The target is the protein component of ribonuclease P from Bacteroidota.

Target sequence: MRPFGFPKSERLNSKKSIETIFLSGKSAFYFPLKAIFTLEDLTGEQAPSQALFVVPKKRFKRAVDRNKLRRRIRESYRLNKHLLNSWCLENKKLIKIAIIYITSEECDYSVIEKAIERLIIEITLNPETNQLTEESK

Starting minibinder: LRELFKQVLIERFGEKKGKKYFEIAMAIYKDIREQIDEEDESEEEEERFFFLFALMYLRLLAQ

In silico complex, binder last:
């Protein structure tokens, strides 16, 4: 298996996992992508990250265009997820993330890839700012 | 639940923006539903799933 594969265990497709994102997900944004994610303690043999890629139907009428765009987003994530996975393993965290395309424009691959990189950086630099530790309570 | 969610968006953002936000939210929700492997179990479980999505969407709009 290639080191940048996207196996089934890294796909976020369970109703319960997605409900967790709905209930308590945090957000990060870098145009044209918005990330909604949760962090849990990594246990046992779970993959350190699970991802879902959302391209809203209303903005792209033809399914082929939506699938092409979803593939671009997934590919950019697949090539950069090693940074996120390494962080998760070091911190013993499991991340569940939904990546949502929020514009009606069909952005170039380079724009999407930069957004993926920036989102991962933001998430891994400030995972707790997010919450409690960075506010110096 | 969907009609109540729409009315909440309209009350918060006005008819034009509220309807627009509702349309965007439903497009996102439908794409997510298409990617779930599990079948819906009961009407109550479906309603809970949508309710949680709606609360998340409202939370994201408040940011």
């Amino acid at each position: 298996m290639r080191p940048f594969g996207f196996p089934k265990s890294e796909r976020l497709n369970s109703k319960k996992s997605i409900e967790t994102i709905f209930l308590s997900g945090k957000s990060a944004f870098y145009f044209p992508l918005k990330a909604i994610f949760t962090l849990e303690d990594l246990t046992g043999e779970q993959a350190p990250s699970q991802a879902l890629f959302v391209v809203p139907k209303k903005r792209f009428k033809r399914a082929v265009d939506r699938n092409k765009l979803r593939r671009r987003i997934r590919e950019s994530y697949r090539l950069n997820k090693h940074l996120l996975n390494s962080w998760c393993l070091e911190n013993k965290k499991l991340i569940k993330i939904a990546i949502i395309y929020i514009t009606s424009e069909e952005c170039d691959y380079s724009v999407i890839e930069k957004a993926i990189e920036r989102l991962i950086i933001e998430i891994t630099l400030n995972p707790e700012t997010n919450q409690l530790t960075e506010e110096s309570k | 639940l969907r009609e109540l969610f729409k009315q909440v968006l309209i009350e918060r953002f006005g008819e034009k923006k509220g309807k627009k936000y509702f349309e965007i939210a439903m497009a996102i929700y439908k794409d997510i539903r298409e990617q779930i492997d599990e079948e819906d179990e009961s009407e109550e479980e479906e309603e809970r799933f949508f309710f949680l999505f709606a609360l998340m969407y409202l939370r994201l709009l408040a940011q």

All structures here were computed rather than measured, and every verdict on binding is a prediction drawn from a modeled interface.

The first candidate combined A27S and F49L, and its predicted affinity improved over the starting design, our initial reference. In the binder's second helix, serine kept alanine's contacts with target P56 and K58 and added hydrogen bonds to the backbone of K57 and K58. In the third helix, leucine touched only target F22, where phenylalanine had also reached K15, I18 and E19. The new bonds plausibly helped, though neither mutation was tested alone. Both were kept in the new reference.

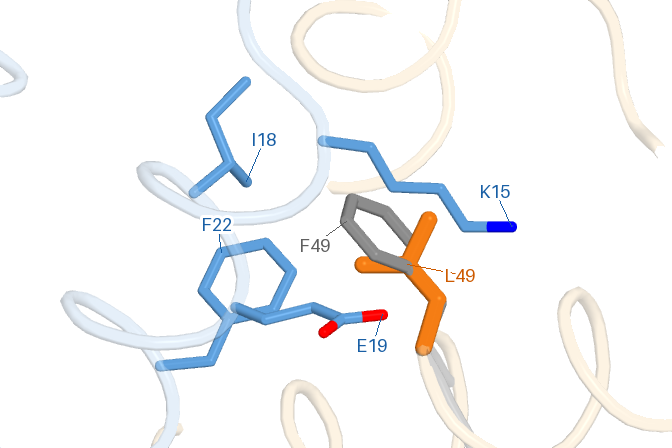
F49L beside target K15, I18, E19 and F22, with the old side chain gray, the new one orange and the target's residues blue. Throughout, dashed lines are the polar contacts of just the one model drawn; the text counts only contacts that most of the models share.

With S27F and D31F, predicted binding deteriorated sharply relative to the reference. No reliable pose emerged. Binder S27 had bonded to the target backbone, while D31 had bonded to the backbone of target V55 and formed a salt bridge with R70. Phenylalanine side chains can do neither, and their bulk may have compounded the loss.

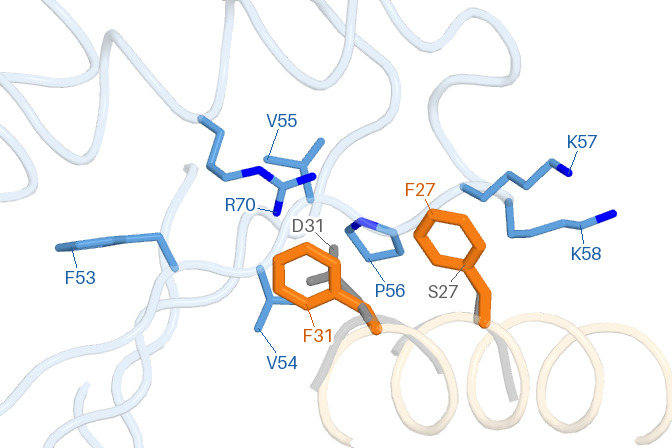
S27F and D31F, laid onto the reference pose, near target V54 through K58 and R70.

The binder bearing D31E and I36E was predicted to underperform the reference. E31 preserved the links to target V55 and R70, and E36, in the binder's loop, still lay against target K15 and I18. Elsewhere, binder I32 lost target V54 and binder L49 lost F22. A charge beside the hydrophobic I18 may have been costly, or the longer acid at 31 may have shifted the helix.

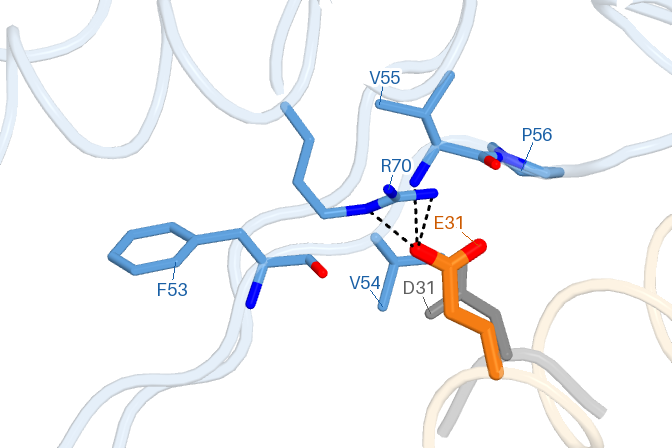
D31E with target V54, V55, P56 and R70.

For I28L with R48K, modeled affinity diminished versus the reference. Leucine in the second helix kept target I100 but traded P56 for V54, and lysine in the third only grazed target E19, with which arginine had formed a salt bridge. Binder D31 also lost its bonds to target V55 and R70. Even conservative substitutions, it seemed, could disturb neighboring polar contacts.

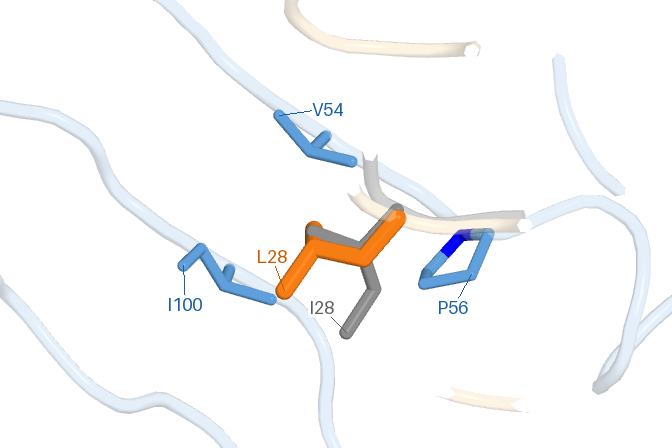
I28L with target V54, P56 and I100.

Next came Q35L, L52I and F53L, and predicted binding fell far below the reference. The model could not place this binder with confidence. Binder Q35 had hydrogen-bonded to the backbone of target F53, while binder L52 and F53 had both rested on target F22. Removing a polar group while reshaping that hydrophobic cluster may have been too much.

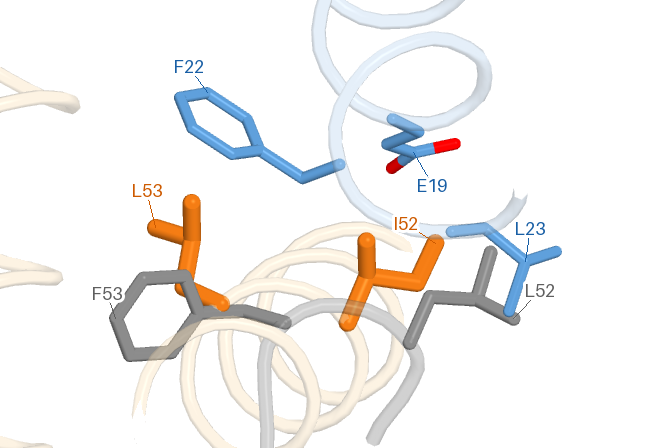
L52I and F53L facing target E19, F22 and L23.

The binder carrying S27N and Q35L was expected to underperform the reference badly. Asparagine touched target K58 without making serine's backbone bonds, and leucine exchanged the bond to target F53 for contact with target L52. Binder D31, lying between them, lost its bonds to V55 and R70 as well. Hydrophobic contact apparently could not replace this row of polar anchors.

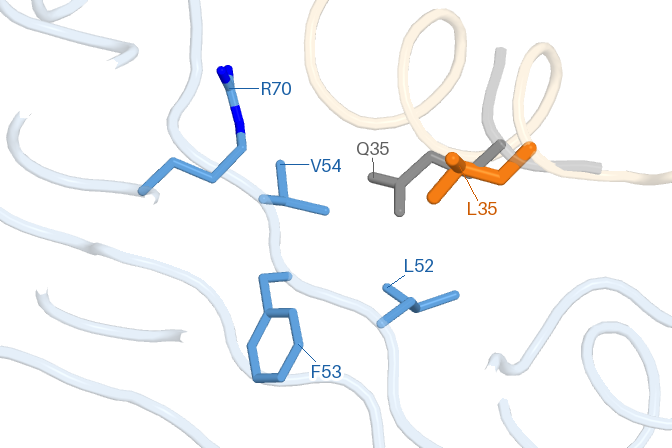
Q35L beside target L52, F53, V54 and R70.

With I36M and L49F, predicted affinity stayed about level with the reference. Methionine covered target K15 and I18 as isoleucine had, and the restored phenylalanine again reached K15, I18 and E19 besides F22. Meanwhile binder S27 lost its bond to target K57, and binder I28 and I32 lost some packing. Gains and losses may have canceled, and neither mutation was adopted.

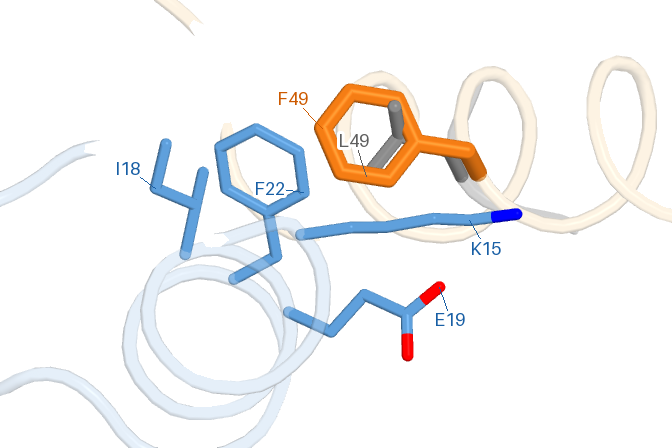
L49F against target K15, I18, E19 and F22.

For L49N with F53I, modeled binding deteriorated severely. There was no trustworthy pose to inspect, but both original binder residues had contacted target F22. A polar amide and a smaller, branched side chain would probably shelter that aromatic ring less well.

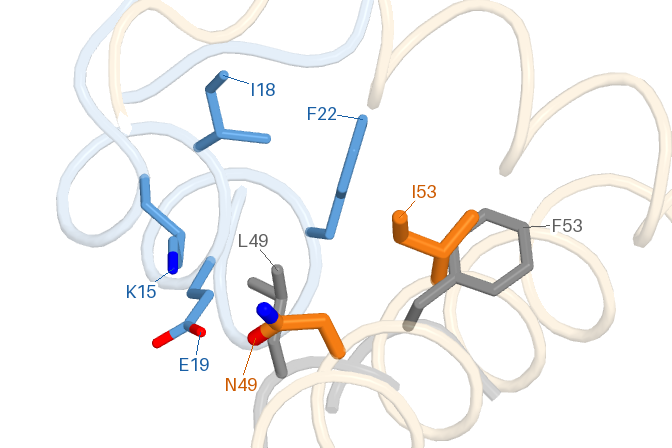
L49N and F53I near target K15, I18, E19 and F22.

The candidate bearing S27Q, Q35Y and M56F was predicted to trail the reference by a wide margin. Glutamine kept the backbone bond to target K58 but not to K57. Tyrosine retained the bond to target F53 and added packing there and on target L52, while phenylalanine, like methionine, met target F22 and I36. Binder D31 lost its bond to V55, so the extra bulk may have unsettled the fit.

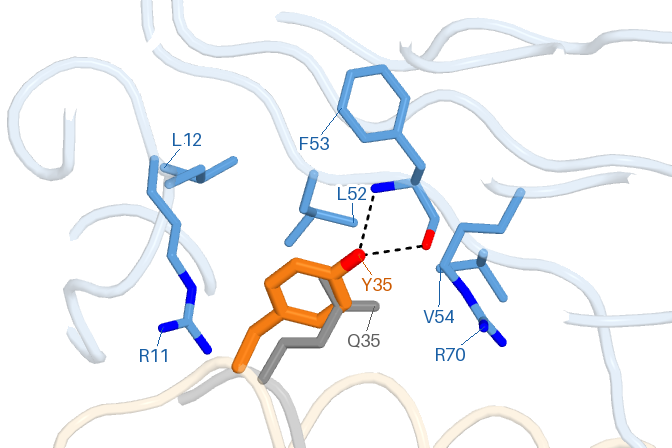
Q35Y among target R11, L12, L52, F53, V54 and R70.

With D37L and L52W, predicted affinity dropped steeply from the reference. No dependable pose was found. Binder D37, in the loop, had made a backbone-to-backbone bond with target N13, and binder L52 had fitted against target E19, F22 and L23. Tryptophan may have been too large there, or leucine may have altered the loop.

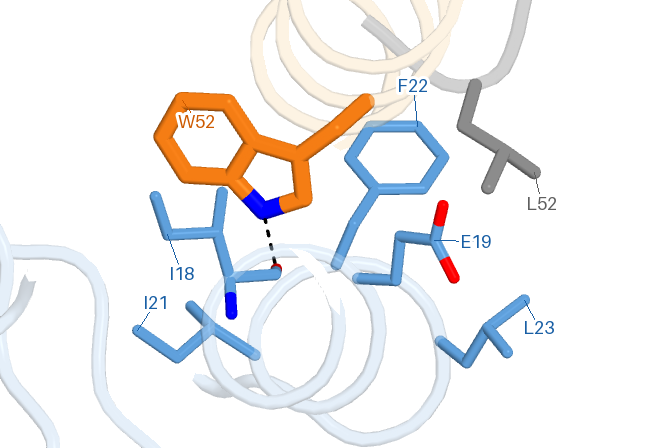
L52W with target I18, E19, I21, F22 and L23.

For D31M with E38D, modeled binding was weaker than the reference's. Methionine lay on target V54 and V55 but gave up the hydrogen bond and the R70 salt bridge. In the loop, the shorter aspartate lost glutamate's hold on the backbone of target K15. These results suggested that charge mattered at one site and reach at the other, though their effects were not separated.

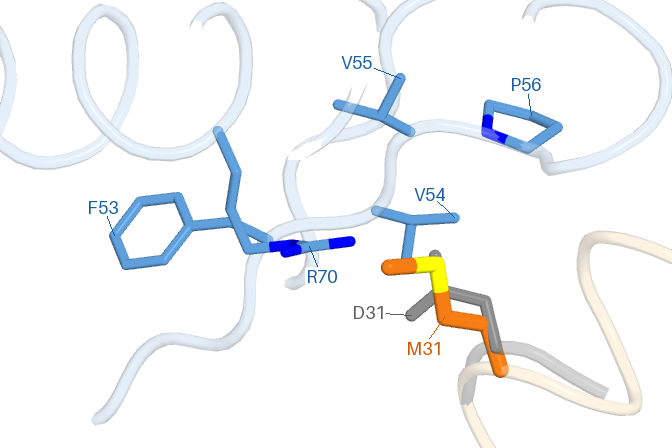
D31M beside target V54, V55, P56 and R70.

The binder bearing Y29E and E46Q was predicted to fall well short of the reference. Its placement was uncertain, and the earlier contacts did not explain why: binder Y29 had only brushed target F22, and E46 had no lasting partner on the target. Perhaps tyrosine supported the binder's own fold.

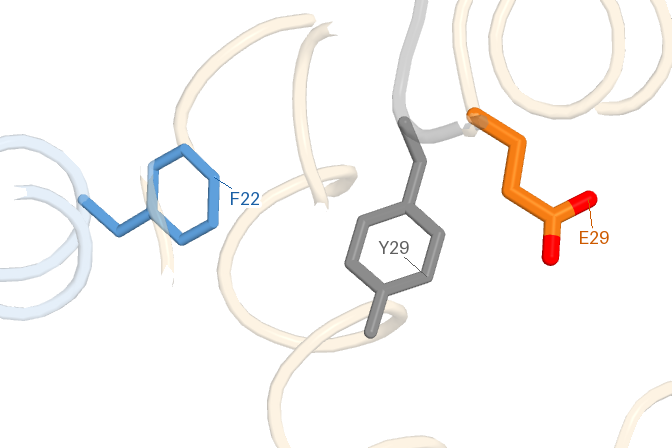
Y29E, laid onto the reference pose, near target F22.

With R33K, F53Y and M56Y, predicted affinity was greatly diminished. Binder position 33 stayed clear of the target, Y53 added target I18 to its F22 contact, and Y56 kept target F22 and I36. Binder Q63 lost its bond to target S27. These small shifts hardly explained the drop, but burying hydroxyl groups in a hydrophobic patch could have been costly.

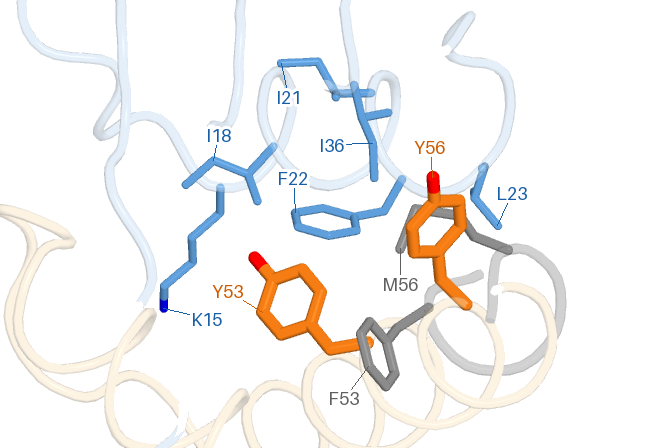
F53Y and M56Y with target I18, I21, F22, L23 and I36.

For L49M with F53L, modeled binding deteriorated greatly against the reference. Methionine extended beyond target F22 to K15 and E19, leucine still touched F22, and binder S27 lost its bond to K57. Touching more residues was evidently not enough, and the aromatic ring at binder position 53 may have supplied a fit that leucine could not.

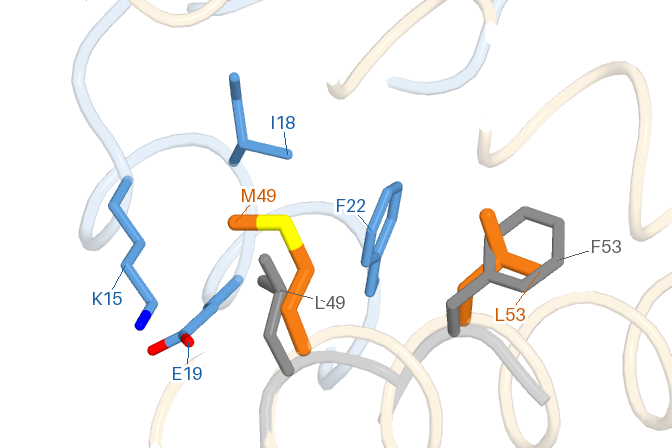
L49M and L53, from F53L, against target K15, I18, E19 and F22.

The binder carrying D31M and E46D was expected to bind far less well than the reference. Methionine spread across target V54, V55 and P56, again sacrificing the V55 hydrogen bond and R70 salt bridge. Neither acid at binder position 46 steadily met the target. The lost anchor was a likely contributor, but did not explain why this fared worse than the earlier D31M candidate.

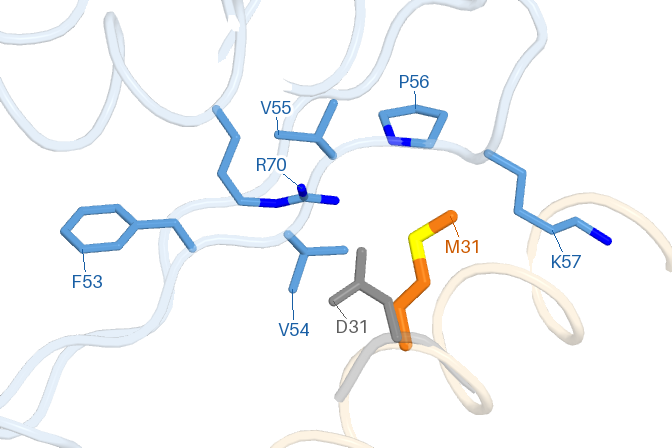
D31M with target V54, V55, P56, K57 and R70.

With Y29A, L49F and L52F, predicted affinity fell far below the reference. Alanine lost tyrosine's faint contact with target F22. Binder F49 regained its wider footprint, F52 kept target E19, F22 and L23, and binder E38 stopped packing against K15. Since L49F had been tolerated alongside I36M, suspicion fell on losing the tyrosine or crowding position 52.

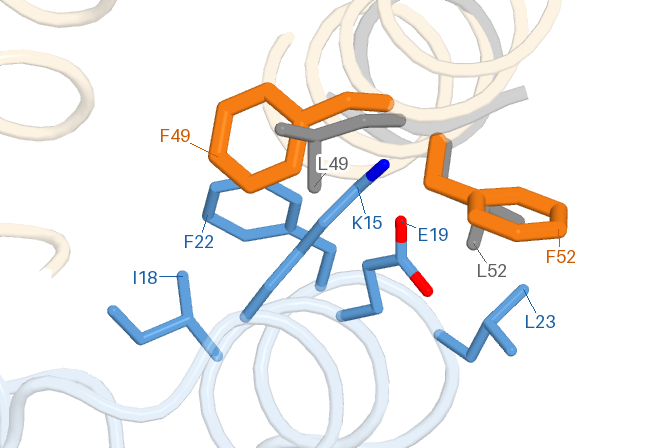
L49F and L52F facing target K15, I18, E19, F22 and L23.

For K20D, D37E and L60I, modeled binding improved relative to the reference. D20, in the second helix, came just within reach of target K58, replacing a like charge with an opposite one. E37 preserved the backbone bond to target N13. Near the end of the third helix, I60 kept target I36, added target S27 and bonded through its backbone to K34, which binder L61 now touched too. Binder Q63 lost its bond to target S27, and binder L52 lost L23. Better charge matching and a better seated helix end may both have helped. All three mutations entered the new reference.

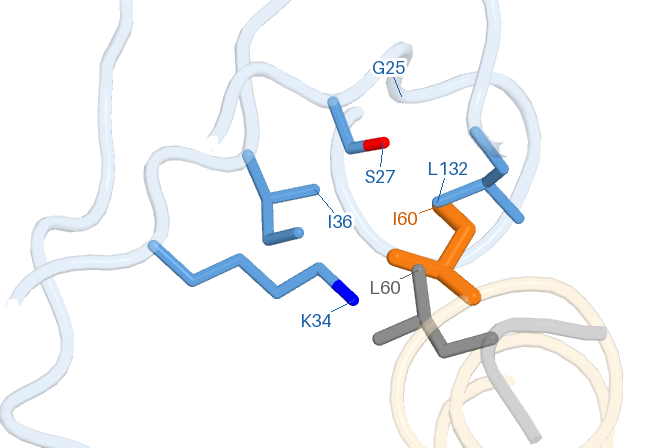
L60I with target G25, S27, K34 and I36.

The binder bearing I28L, R48A and I60A was predicted to underperform this reference severely. No convincing pose remained. Binder I28 had nestled among target V54, P56 and I100, whereas R48 had only grazed E19. Reshaping position 28 while stripping position 60 of its bulk plausibly loosened both helices.

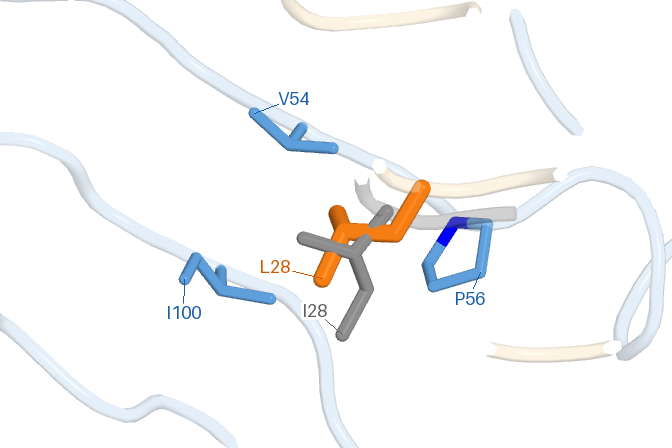
I28L near target V54, P56 and I100.

With S27T and R59I, predicted affinity fell drastically versus the reference. The model again failed to settle on a pose. Binder R59 had hydrogen-bonded to the backbone of target F22, L23 and G25, which an isoleucine side chain cannot do. Threonine kept a hydroxyl, but its methyl group may have crowded the target's K57 and K58.

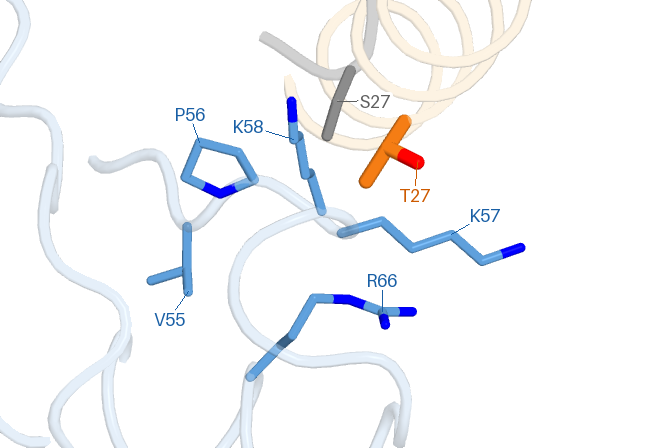
S27T beside target V55, P56, K57, K58 and R66.

The best design overall carried K20D, A27S, D37E, F49L and L60I, and was predicted to bind better than the start, with a confidently modeled interface.

Final sequence: LRELFKQVLIERFGEKKGKDYFEIAMSIYKDIREQIEEEDESEEEEERLFFLFALMYLRILAQ

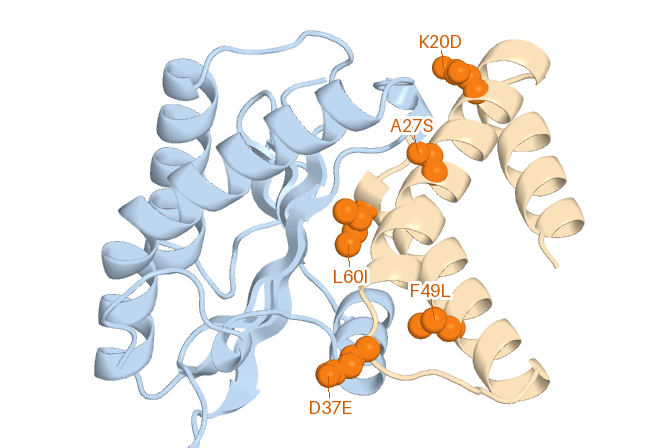
The final complex, with the target pale blue, the binder pale orange and side chains that differ from the start as orange spheres.

So what does this target want? The predictions favored precise polar contacts from the binder's second helix: a small serine at 27 for the backbone of target K57 and K58, aspartate at 31 for V55 and R70, and glutamine at 35 for the backbone of target F53. Binder I28 and I32 supplied the hydrophobic packing between them. Glutamates at binder positions 23, 38 and 45 suited the target's K58 and K15, while the backbone at 37 held N13.

On the third helix, the predictions favored surrounding target F22 with binder L52, F53 and M56, plus leucine or perhaps phenylalanine at 49. Arginine at 59 gripped the nearby target backbone, and isoleucine at 60 covered target S27 and I36. The changes to avoid were enlarging binder position 27, trading polar anchors for hydrophobic groups, adding bulk or polarity around target F22, and replacing binder F53 or Y29. Because mutations always came in combination, each of these preferences remains an inference.